# Designing a minibinder for a Nudix hydrolase domain-containing protein

The target, a Nudix hydrolase domain-containing protein: MSNRGITSAGLLLFRRSGDALEVLIAHMGGPFWARKDEGAWSIIKGQYEPPEEPFDAARREFTEETGSPPPTGTPLPLGDVVQGSGKRVTAWAIESDFDPGSIRSQTFTVEWPPRSGKMQEFPEIDRAEWFDADTAKGKLVRAQAAFVDRLVRELGEPAAAE

The starting binder, 78 residues long: SSEVEEMLQEIMDEYGDEMKEAVGADPNATNEQKAQNMLESLEQSVEAAKLHDQPYGDMQALRNKAEKLLEKVKKENQ

Here is the predicted structure of the unmutated complex.
Amino acid sequence: MSNRGITSAGLLLFRRSGDALEVLIAHMGGPFWARKDEGAWSIIKGQYEPPEEPFDAARREFTEETGSPPPTGTPLPLGDVVQGSGKRVTAWAIESDFDPGSIRSQTFTVEWPPRSGKMQEFPEIDRAEWFDADTAKGKLVRAQAAFVDRLVRELGEPAAAE
Amino acid sequence: SSEVEEMLQEIMDEYGDEMKEAVGADPNATNEQKAQNMLESLEQSVEAAKLHDQPYGDMQALRNKAEKLLEKVKKENQ
Repeated sequence: MSNRGITSAGLLLFRRSGDALEVLIAHMGGPFWARKDEGAWSIIKGQYEPPEEPFDAARREFTEETGSPPPTGTPLPLGDVVQGSGKRVTAWAIESDFDPGSIRSQTFTVEWPPRSGKMQEFPEIDRAEWFDADTAKGKLVRAQAAFVDRLVRELGEPAAAE
Repeated sequence: SSEVEEMLQEIMDEYGDEMKEAVGADPNATNEQKAQNMLESLEQSVEAAKLHDQPYGDMQALRNKAEKLLEKVKKENQ
């Protein structure tokens, strides 16, 4: 039994584009992430607490973060990763196409500039894109790259036939 | 000192243009005021990241650099 901090659950959508495996990942919004790229992307995820089941939370968070219903394909469990803060993230992969341009992210409000008294709204995710697996691993929060490796293994991606 | 100014610039470069605007809005601000503003801004950013399920490790490291900068500036002002 763990008494570590908050846990999160999320979905990693994937698709085939010819022979390439692509995954959908989202760029974190807010003023300190807006101009960063490497390590600044995440699976679409969010925090949850018992008694909510992690997969139910992953689907709920997909809708909250994108404004769209979650995809309905067979979920492939990807297990957990632990980020540098100690936060645990659990993920499932689902094969689905999805238009990143359709995203309507929830927003949060923060005082920005700092100490200005000005409250500003920022989207929780400010964009999403499909990337091939190798590119996605470079963009994701470092610990989350393991989800892509596990997806590749779960799909039985062949080594080159030769 | 030039070391303080280099540390200020390093933190601003790592955090980005928004930190630059927040810290440098007052052209008359002293280096101590700038360092204090950086520290408070980074503390706010770490707490916002925690609240919104975003990574904060890099921001925490920058916050720690800002704390050391403030200590150095206060010693230089004695």

The binder's helices lie against target Phe32, Trp112 and Pro114, flanked by positively charged target Arg35 and Arg115. A binder loop reaches target Trp33, Ser8 and Lys45. All structures here are computed, and every effect on binding is a prediction, not a measurement.

Each mutant is compared with the reference, the best design so far. Residues belong to the binder unless marked as the target's.

## Alanine 22 to serine, leucine 51 to glutamine, histidine 52 to asparagine

Ala22 touches target Pro114, Leu51 grazes target Gln47, and His52 meets target Phe108. Are these changes neutral for binding?

Result: No, they are predicted to be highly beneficial, and this mutant becomes the reference. Ser22 meets target Trp112, Asn52 adds target Glu124, and Gln51 makes no lasting contact. Tyr15 gains hydrogen bonds to target Phe32 and Lys36, which may contribute.

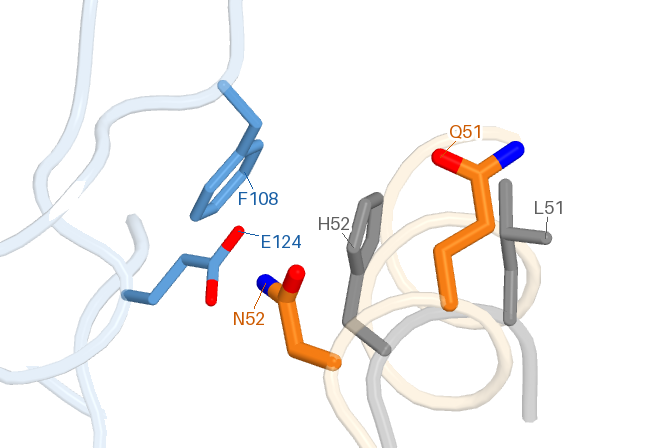
Histidine 52 to asparagine and leucine 51 to glutamine, old side chains gray and new orange, with target Phe108 and Glu124 in blue. Only one of the repeated predictions is pictured each time, with dashes for its possible hydrogen bonds; some don't hold up in repeat predictions, and the text doesn't count them.

## Aspartate 17 to glutamate, asparagine 37 to serine, serine 45 to glycine, aspartate 53 to alanine

Asp17 pairs with target Arg35, Asn37 touches target Pro114, and Ser45 brushes target Phe32. Asp53 bonds with target Ser8, Lys45 and Lys87. What is the expected outcome?

Result: Probably greatly diminished binding, with no reliable placement. Alanine cannot supply Asp53's salt bridges, and glycine may loosen the helix.

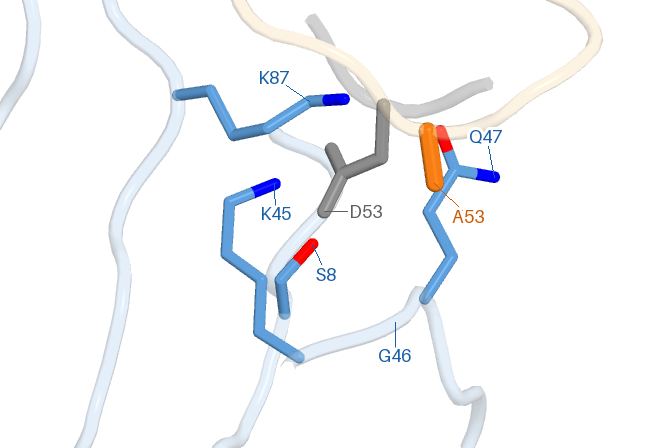
Aspartate 53 to alanine, with target Ser8, Lys45 and Lys87.

## Glutamate 18 to lysine, glutamine 44 to glutamate, aspartate 53 to glutamate, methionine 59 to tyrosine

Glu18 touches target Pro31, Gln44 bonds to target Glu111's backbone, Asp53 pairs with target lysines, and Met59 meets target Phe32 and Trp33. Is this mutant affinity-enhancing, affinity-reducing or neutral?

Result: Strongly affinity-reducing in the prediction, and its position is uncertain. Glu53 may be too long for its site, and Glu44 may repel target Glu111.

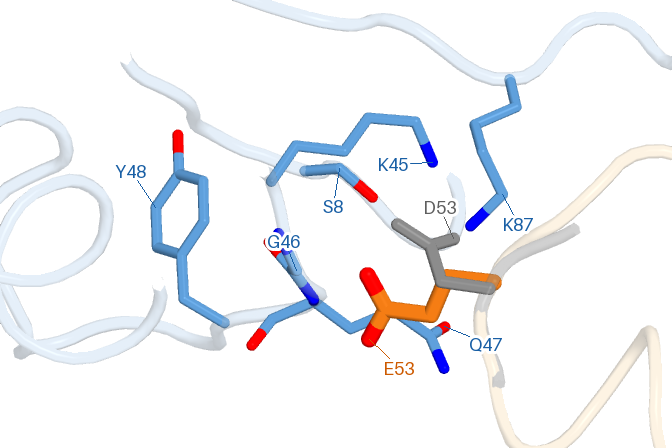
Aspartate 53 to glutamate, overlaid on the reference pose, with target Ser8, Lys45 and Lys87.

## Serine 22 to alanine, asparagine 37 to lysine, asparagine 52 to histidine

Ser22 touches target Trp112, Asn37 target Pro114, and Asn52 target Phe108 and Glu124. Is this combination neutral?

Result: No, it is predicted to be detrimental. Ala22 keeps its contact and His52 hydrogen-bonds to target Glu124, but Lys37 disengages and Ala48 leaves target Phe108. Those losses may outweigh packing gained elsewhere.

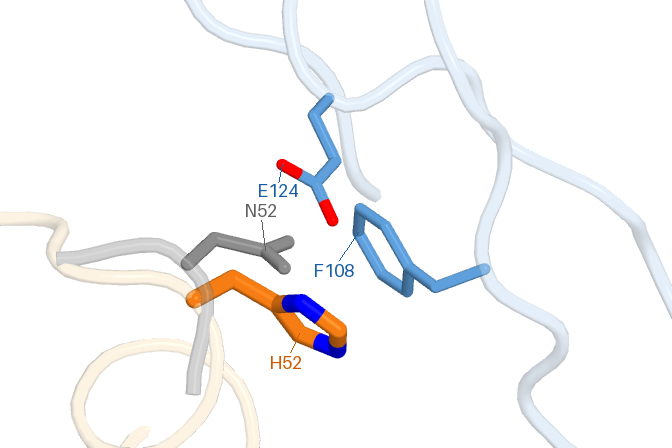
Asparagine 52 to histidine, with target Phe108 and Glu124.

## Tyrosine 15 to tryptophan, glutamate 18 to aspartate, glutamate 21 to aspartate

Tyr15 contacts target Pro31, Phe32, Lys36 and Trp112. Glu18 touches target Pro31, and Glu21 grazes target Arg35. What should happen to binding?

Result: It is expected to fall sharply. Trp15 keeps the same partners, and both aspartates form salt bridges with target Arg35. However, the third helix loses packing against target Trp112 and Pro114, which may matter more.

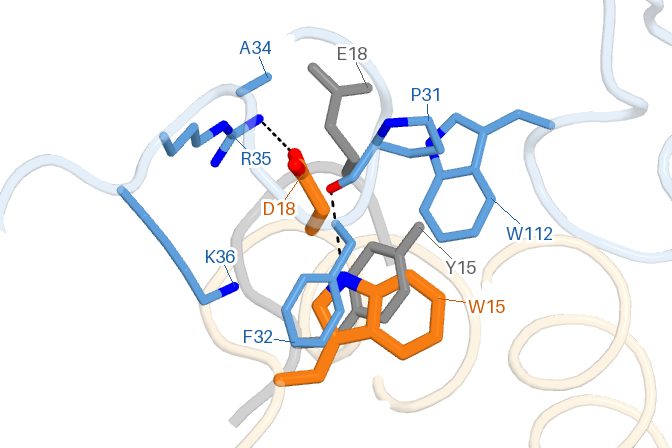
Tyrosine 15 to tryptophan and glutamate 18 to aspartate, with target Pro31, Phe32, Arg35 and Trp112.

## Methionine 7 to leucine, glutamine 36 to glutamate, asparagine 37 to lysine, leucine 62 to methionine

Gln36 skims target Arg115 and Asn37 meets target Pro114, while Met7 and Leu62 lack stable target contacts. How would you classify this mutant?

Result: Strongly affinity-reducing, as modelled, with no dependable pose. Lys37 may repel target Arg115, and the changes away from the interface could disturb the fold.

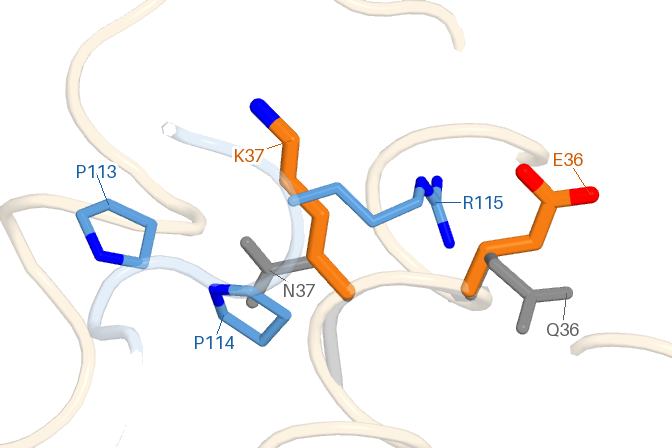
Asparagine 37 to lysine and glutamine 36 to glutamate, overlaid on the reference pose, with target Pro114 and Arg115.

## Tyrosine 15 to glutamine, aspartate 17 to glutamate, glutamate 21 to alanine, glutamine 44 to asparagine

Tyr15 rests against target Phe32 and Trp112. Asp17 pairs with target Arg35, which Glu21 brushes, and Gln44 bonds to target Glu111. Are these changes neutral?

Result: No, they are predicted to be very detrimental, leaving the pose unresolved. Losing Tyr15's ring plausibly costs packing, and Asn44 may be too short for its bond.

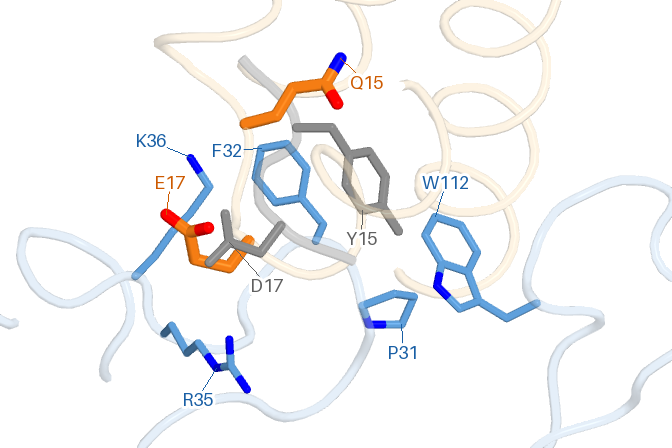
Tyrosine 15 to glutamine and aspartate 17 to glutamate, with target Phe32, Arg35 and Trp112.

## Tyrosine 15 to phenylalanine, serine 22 to lysine, glutamine 44 to glutamate, methionine 59 to tryptophan

Tyr15 and Gln44 bond to the target backbone at Phe32 and Glu111, respectively. Ser22 touches target Trp112, and Met59 target Phe32 and Trp33. What outcome is expected?

Result: Probably much weaker binding, and no clear arrangement emerges. Phenylalanine lacks tyrosine's hydroxyl, Glu44 cannot donate glutamine's hydrogen bond, and the larger side chains may crowd the interface.

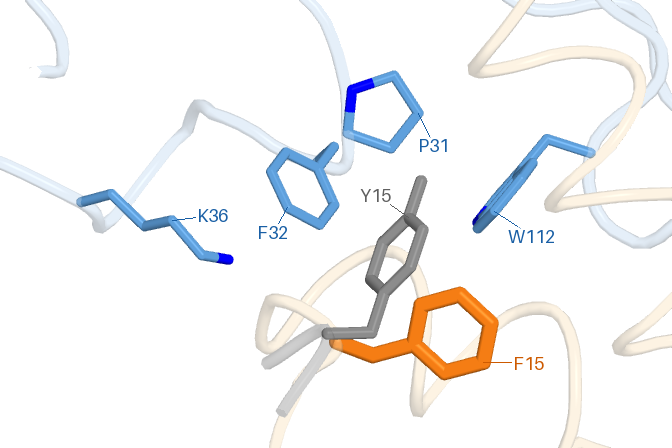
Tyrosine 15 to phenylalanine, overlaid on the reference pose, with target Phe32 and Trp112.

## Tyrosine 15 to histidine, glutamate 40 to tyrosine, aspartate 53 to glutamate

Tyr15 lies against target Phe32 and Trp112, Glu40 pairs with target Arg115, and Asp53 with target Lys45 and Lys87. Is affinity enhanced, reduced or unchanged?

Result: Predicted affinity is greatly reduced, and the binder cannot be placed reliably. Removing Glu40's charge while lengthening Asp53 may upset two separate anchors.

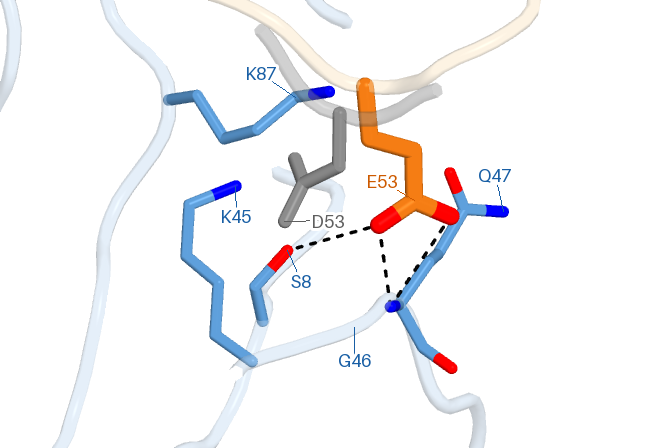
Aspartate 53 to glutamate, with target Ser8, Lys45 and Lys87.

## Glutamine 36 to tryptophan, glutamate 40 to aspartate, glutamine 54 to methionine

Gln36 grazes target Arg115, Glu40 pairs with it, and Gln54 hydrogen-bonds to target Gly29 and Trp33. Is this set neutral?

Result: No, it is computed to be highly detrimental, without a trustworthy pose. Methionine's side chain cannot replace those hydrogen bonds, and Asp40 may fall short of its partner.

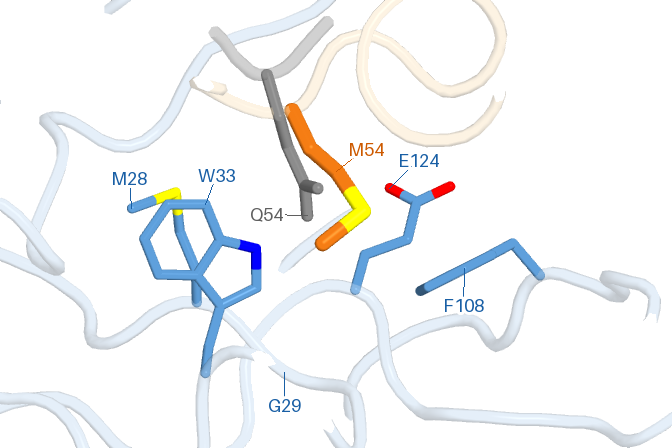
Glutamine 54 to methionine, with target Met28, Gly29 and Trp33.

## Methionine 12 to alanine, methionine 19 to phenylalanine, alanine 49 to methionine, asparagine 52 to histidine

Met12 and Ala49 have no lasting target contact, Met19 skims target Trp112, and Asn52 meets target Phe108 and Glu124. What is the expected outcome?

Result: Probably greatly improved binding, and this mutant becomes the reference. Phe19 settles against target Trp112 and Pro114, and Met49 against target Phe32 and Trp33. His52 keeps target Phe108, while Ala12 brushes target Arg35. The binder shifts, pairing Glu14 with target Lys36 as Tyr15 loses its hydrogen bonds. Covering both aromatic patches likely helps, though no single change can be credited.

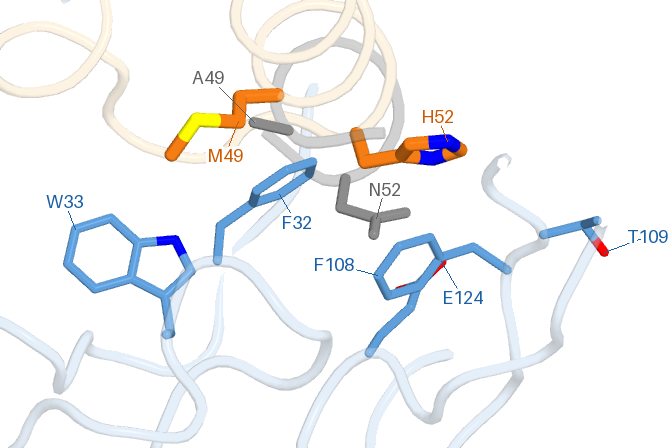
Asparagine 52 to histidine and alanine 49 to methionine, with target Phe32, Trp33 and Phe108.

## Aspartate 13 to glutamate, glutamine 44 to leucine, aspartate 53 to asparagine, methionine 59 to tyrosine

Asp13 grazes target Arg35, and Met59 touches target Phe32. Gln44 bonds to target Glu111 and Arg115, and Asp53 to target Ser8 and Lys45. Is this mutant enhancing, reducing or neutral?

Result: Strongly affinity-reducing, by prediction. Glu13 disengages, Leu44 merely rests on target Arg115, and Asn53 bonds to target Gln47 and Lys87 instead. Tyr59's new bond to target Phe32's backbone apparently cannot offset the lost salt bridge and hydrogen bonds.

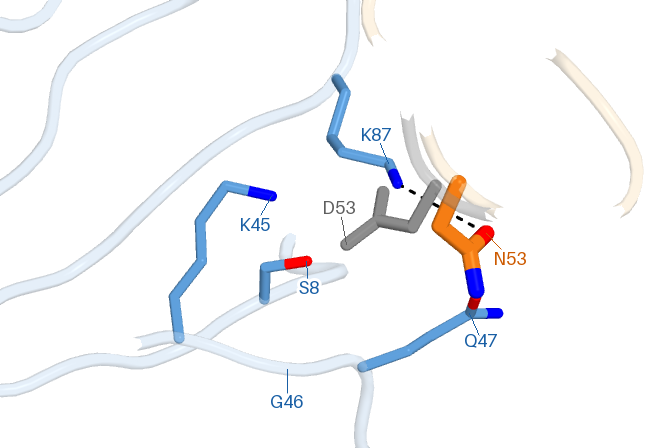
Aspartate 53 to asparagine, with target Ser8, Lys45, Gln47 and Lys87.

## Glutamate 14 to glutamine, phenylalanine 19 to leucine, serine 22 to alanine, asparagine 37 to lysine

Glu14 pairs with target Lys36, and Phe19 covers target Trp112 and Pro114. Asn37 and Ser22's backbone bond to target Arg115. Are these changes neutral?

Result: No, they are predicted to be very detrimental. Lys37 only skims target Arg115, and the other three lose their contacts. Tyr15 moves from target Phe32 to target Trp112 and Pro114, suggesting a rearranged interface.

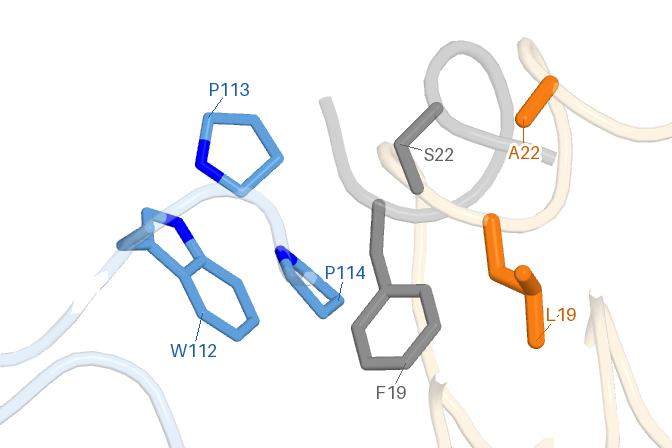
Serine 22 to alanine and phenylalanine 19 to leucine, with target Trp112 and Pro114.

## Phenylalanine 19 to valine, glutamine 44 to methionine, glutamine 54 to alanine

Phe19 meets target Trp112 and Pro114. Gln44 bonds to target Glu111 and Arg115, and Gln54 to target Gly29 and Trp33. What is expected for binding?

Result: Probably a steep decline, with no convincing placement. Valine likely lacks the ring's reach, and neither glutamine's replacement offers a hydrogen-bonding amide side chain.

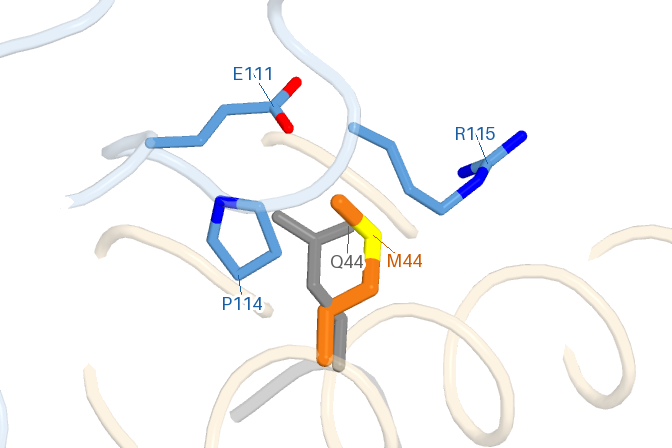
Glutamine 44 to methionine, overlaid on the reference pose, with target Glu111, Pro114 and Arg115.

## Phenylalanine 19 to methionine, asparagine 37 to tyrosine, methionine 49 to leucine, leucine 62 to methionine

Phe19 covers target Trp112 and Pro114, Asn37 bonds to target Arg115, and Met49 touches target Phe32 and Trp33. Leu62 has no regular target partner. How does this mutant classify?

Result: Strongly affinity-reducing, as computed. Leu49 keeps both partners, but Met19 disengages, Tyr37 touches target Arg115 without bonding, and Glu14 loses its salt bridge. These losses plausibly explain the drop.

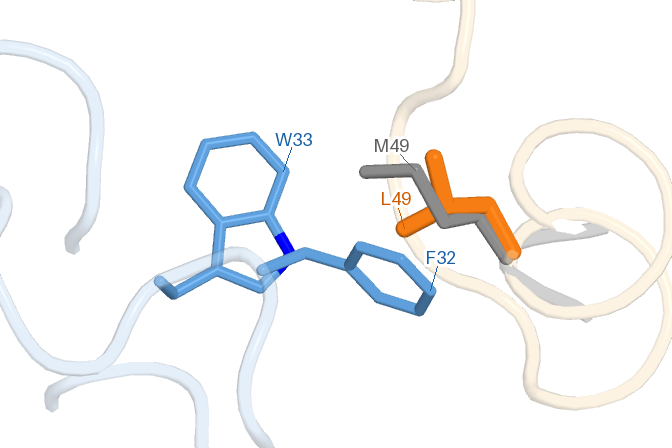
Methionine 49 to leucine, with target Phe32 and Trp33.

## Phenylalanine 19 to methionine, glutamate 21 to lysine, asparagine 37 to tyrosine, methionine 49 to leucine

Phe19, Asn37 and Met49 start with the contacts just described, and Glu21 has no persistent one. Is this version neutral?

Result: No, it is predicted to be detrimental, though less severely. Met19, Tyr37 and Leu49 behave as before, so the same losses may be responsible. Lys21 finds no stable partner, and the contacts do not explain the milder decline.

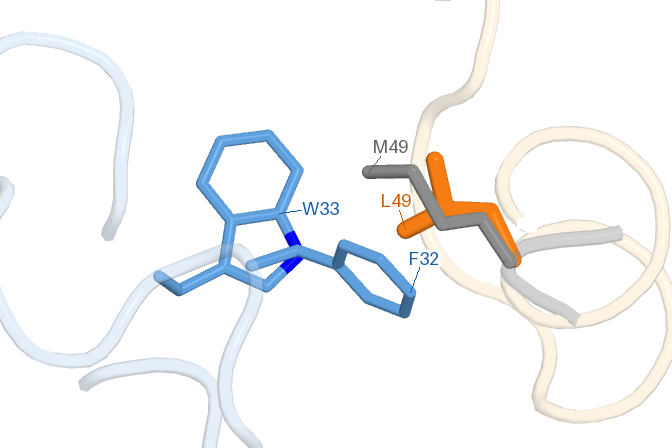
Methionine 49 to leucine, with target Phe32 and Trp33.

## What does this target want from a binder?

The best design carries methionine 12 to alanine, methionine 19 to phenylalanine, alanine 22 to serine, alanine 49 to methionine and leucine 51 to glutamine. Its interface is confidently modelled, and its predicted binding is far better than the starting design's.

Its sequence: SSEVEEMLQEIADEYGDEFKESVGADPNATNEQKAQNMLESLEQSVEAMKQHDQPYGDMQALRNKAEKLLEKVKKENQ

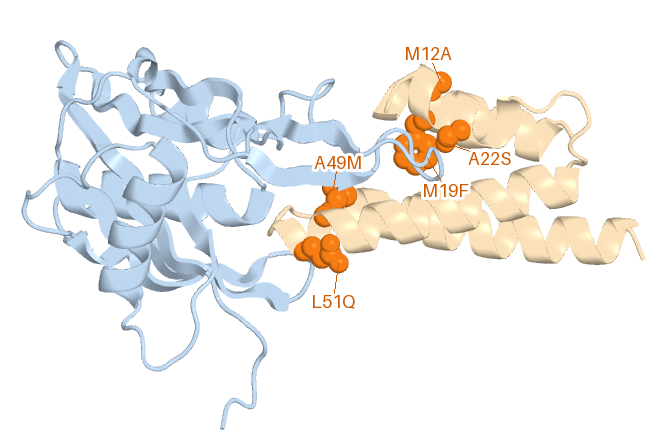
The final complex, target pale blue and binder pale orange, with side chains that differ from the start as orange spheres.

Because the changes come in groups, individual preferences are inferences. The predictions favor hydrophobic cover on two patches: aromatic Phe19 on target Trp112 and Pro114, and long, nonpolar Met49 on target Phe32 and Trp33, supported by Tyr15 and Met59.

Around these patches, they favor well-fitted polar groups. Asp53 supplies a short acid for target Ser8 and Lys45, while Glu14 and Glu40 pair with target Lys36 and Arg115. Asn37, Gln44 and Gln54 provide hydrogen-bonding amides.

The predictions disfavor mutants that lengthen or neutralize Asp53, replace those amides or Tyr15, put lysine beside target Arg115, or remove Phe19's ring. Extra salt bridges to target Arg35 do not appear to repay lost packing.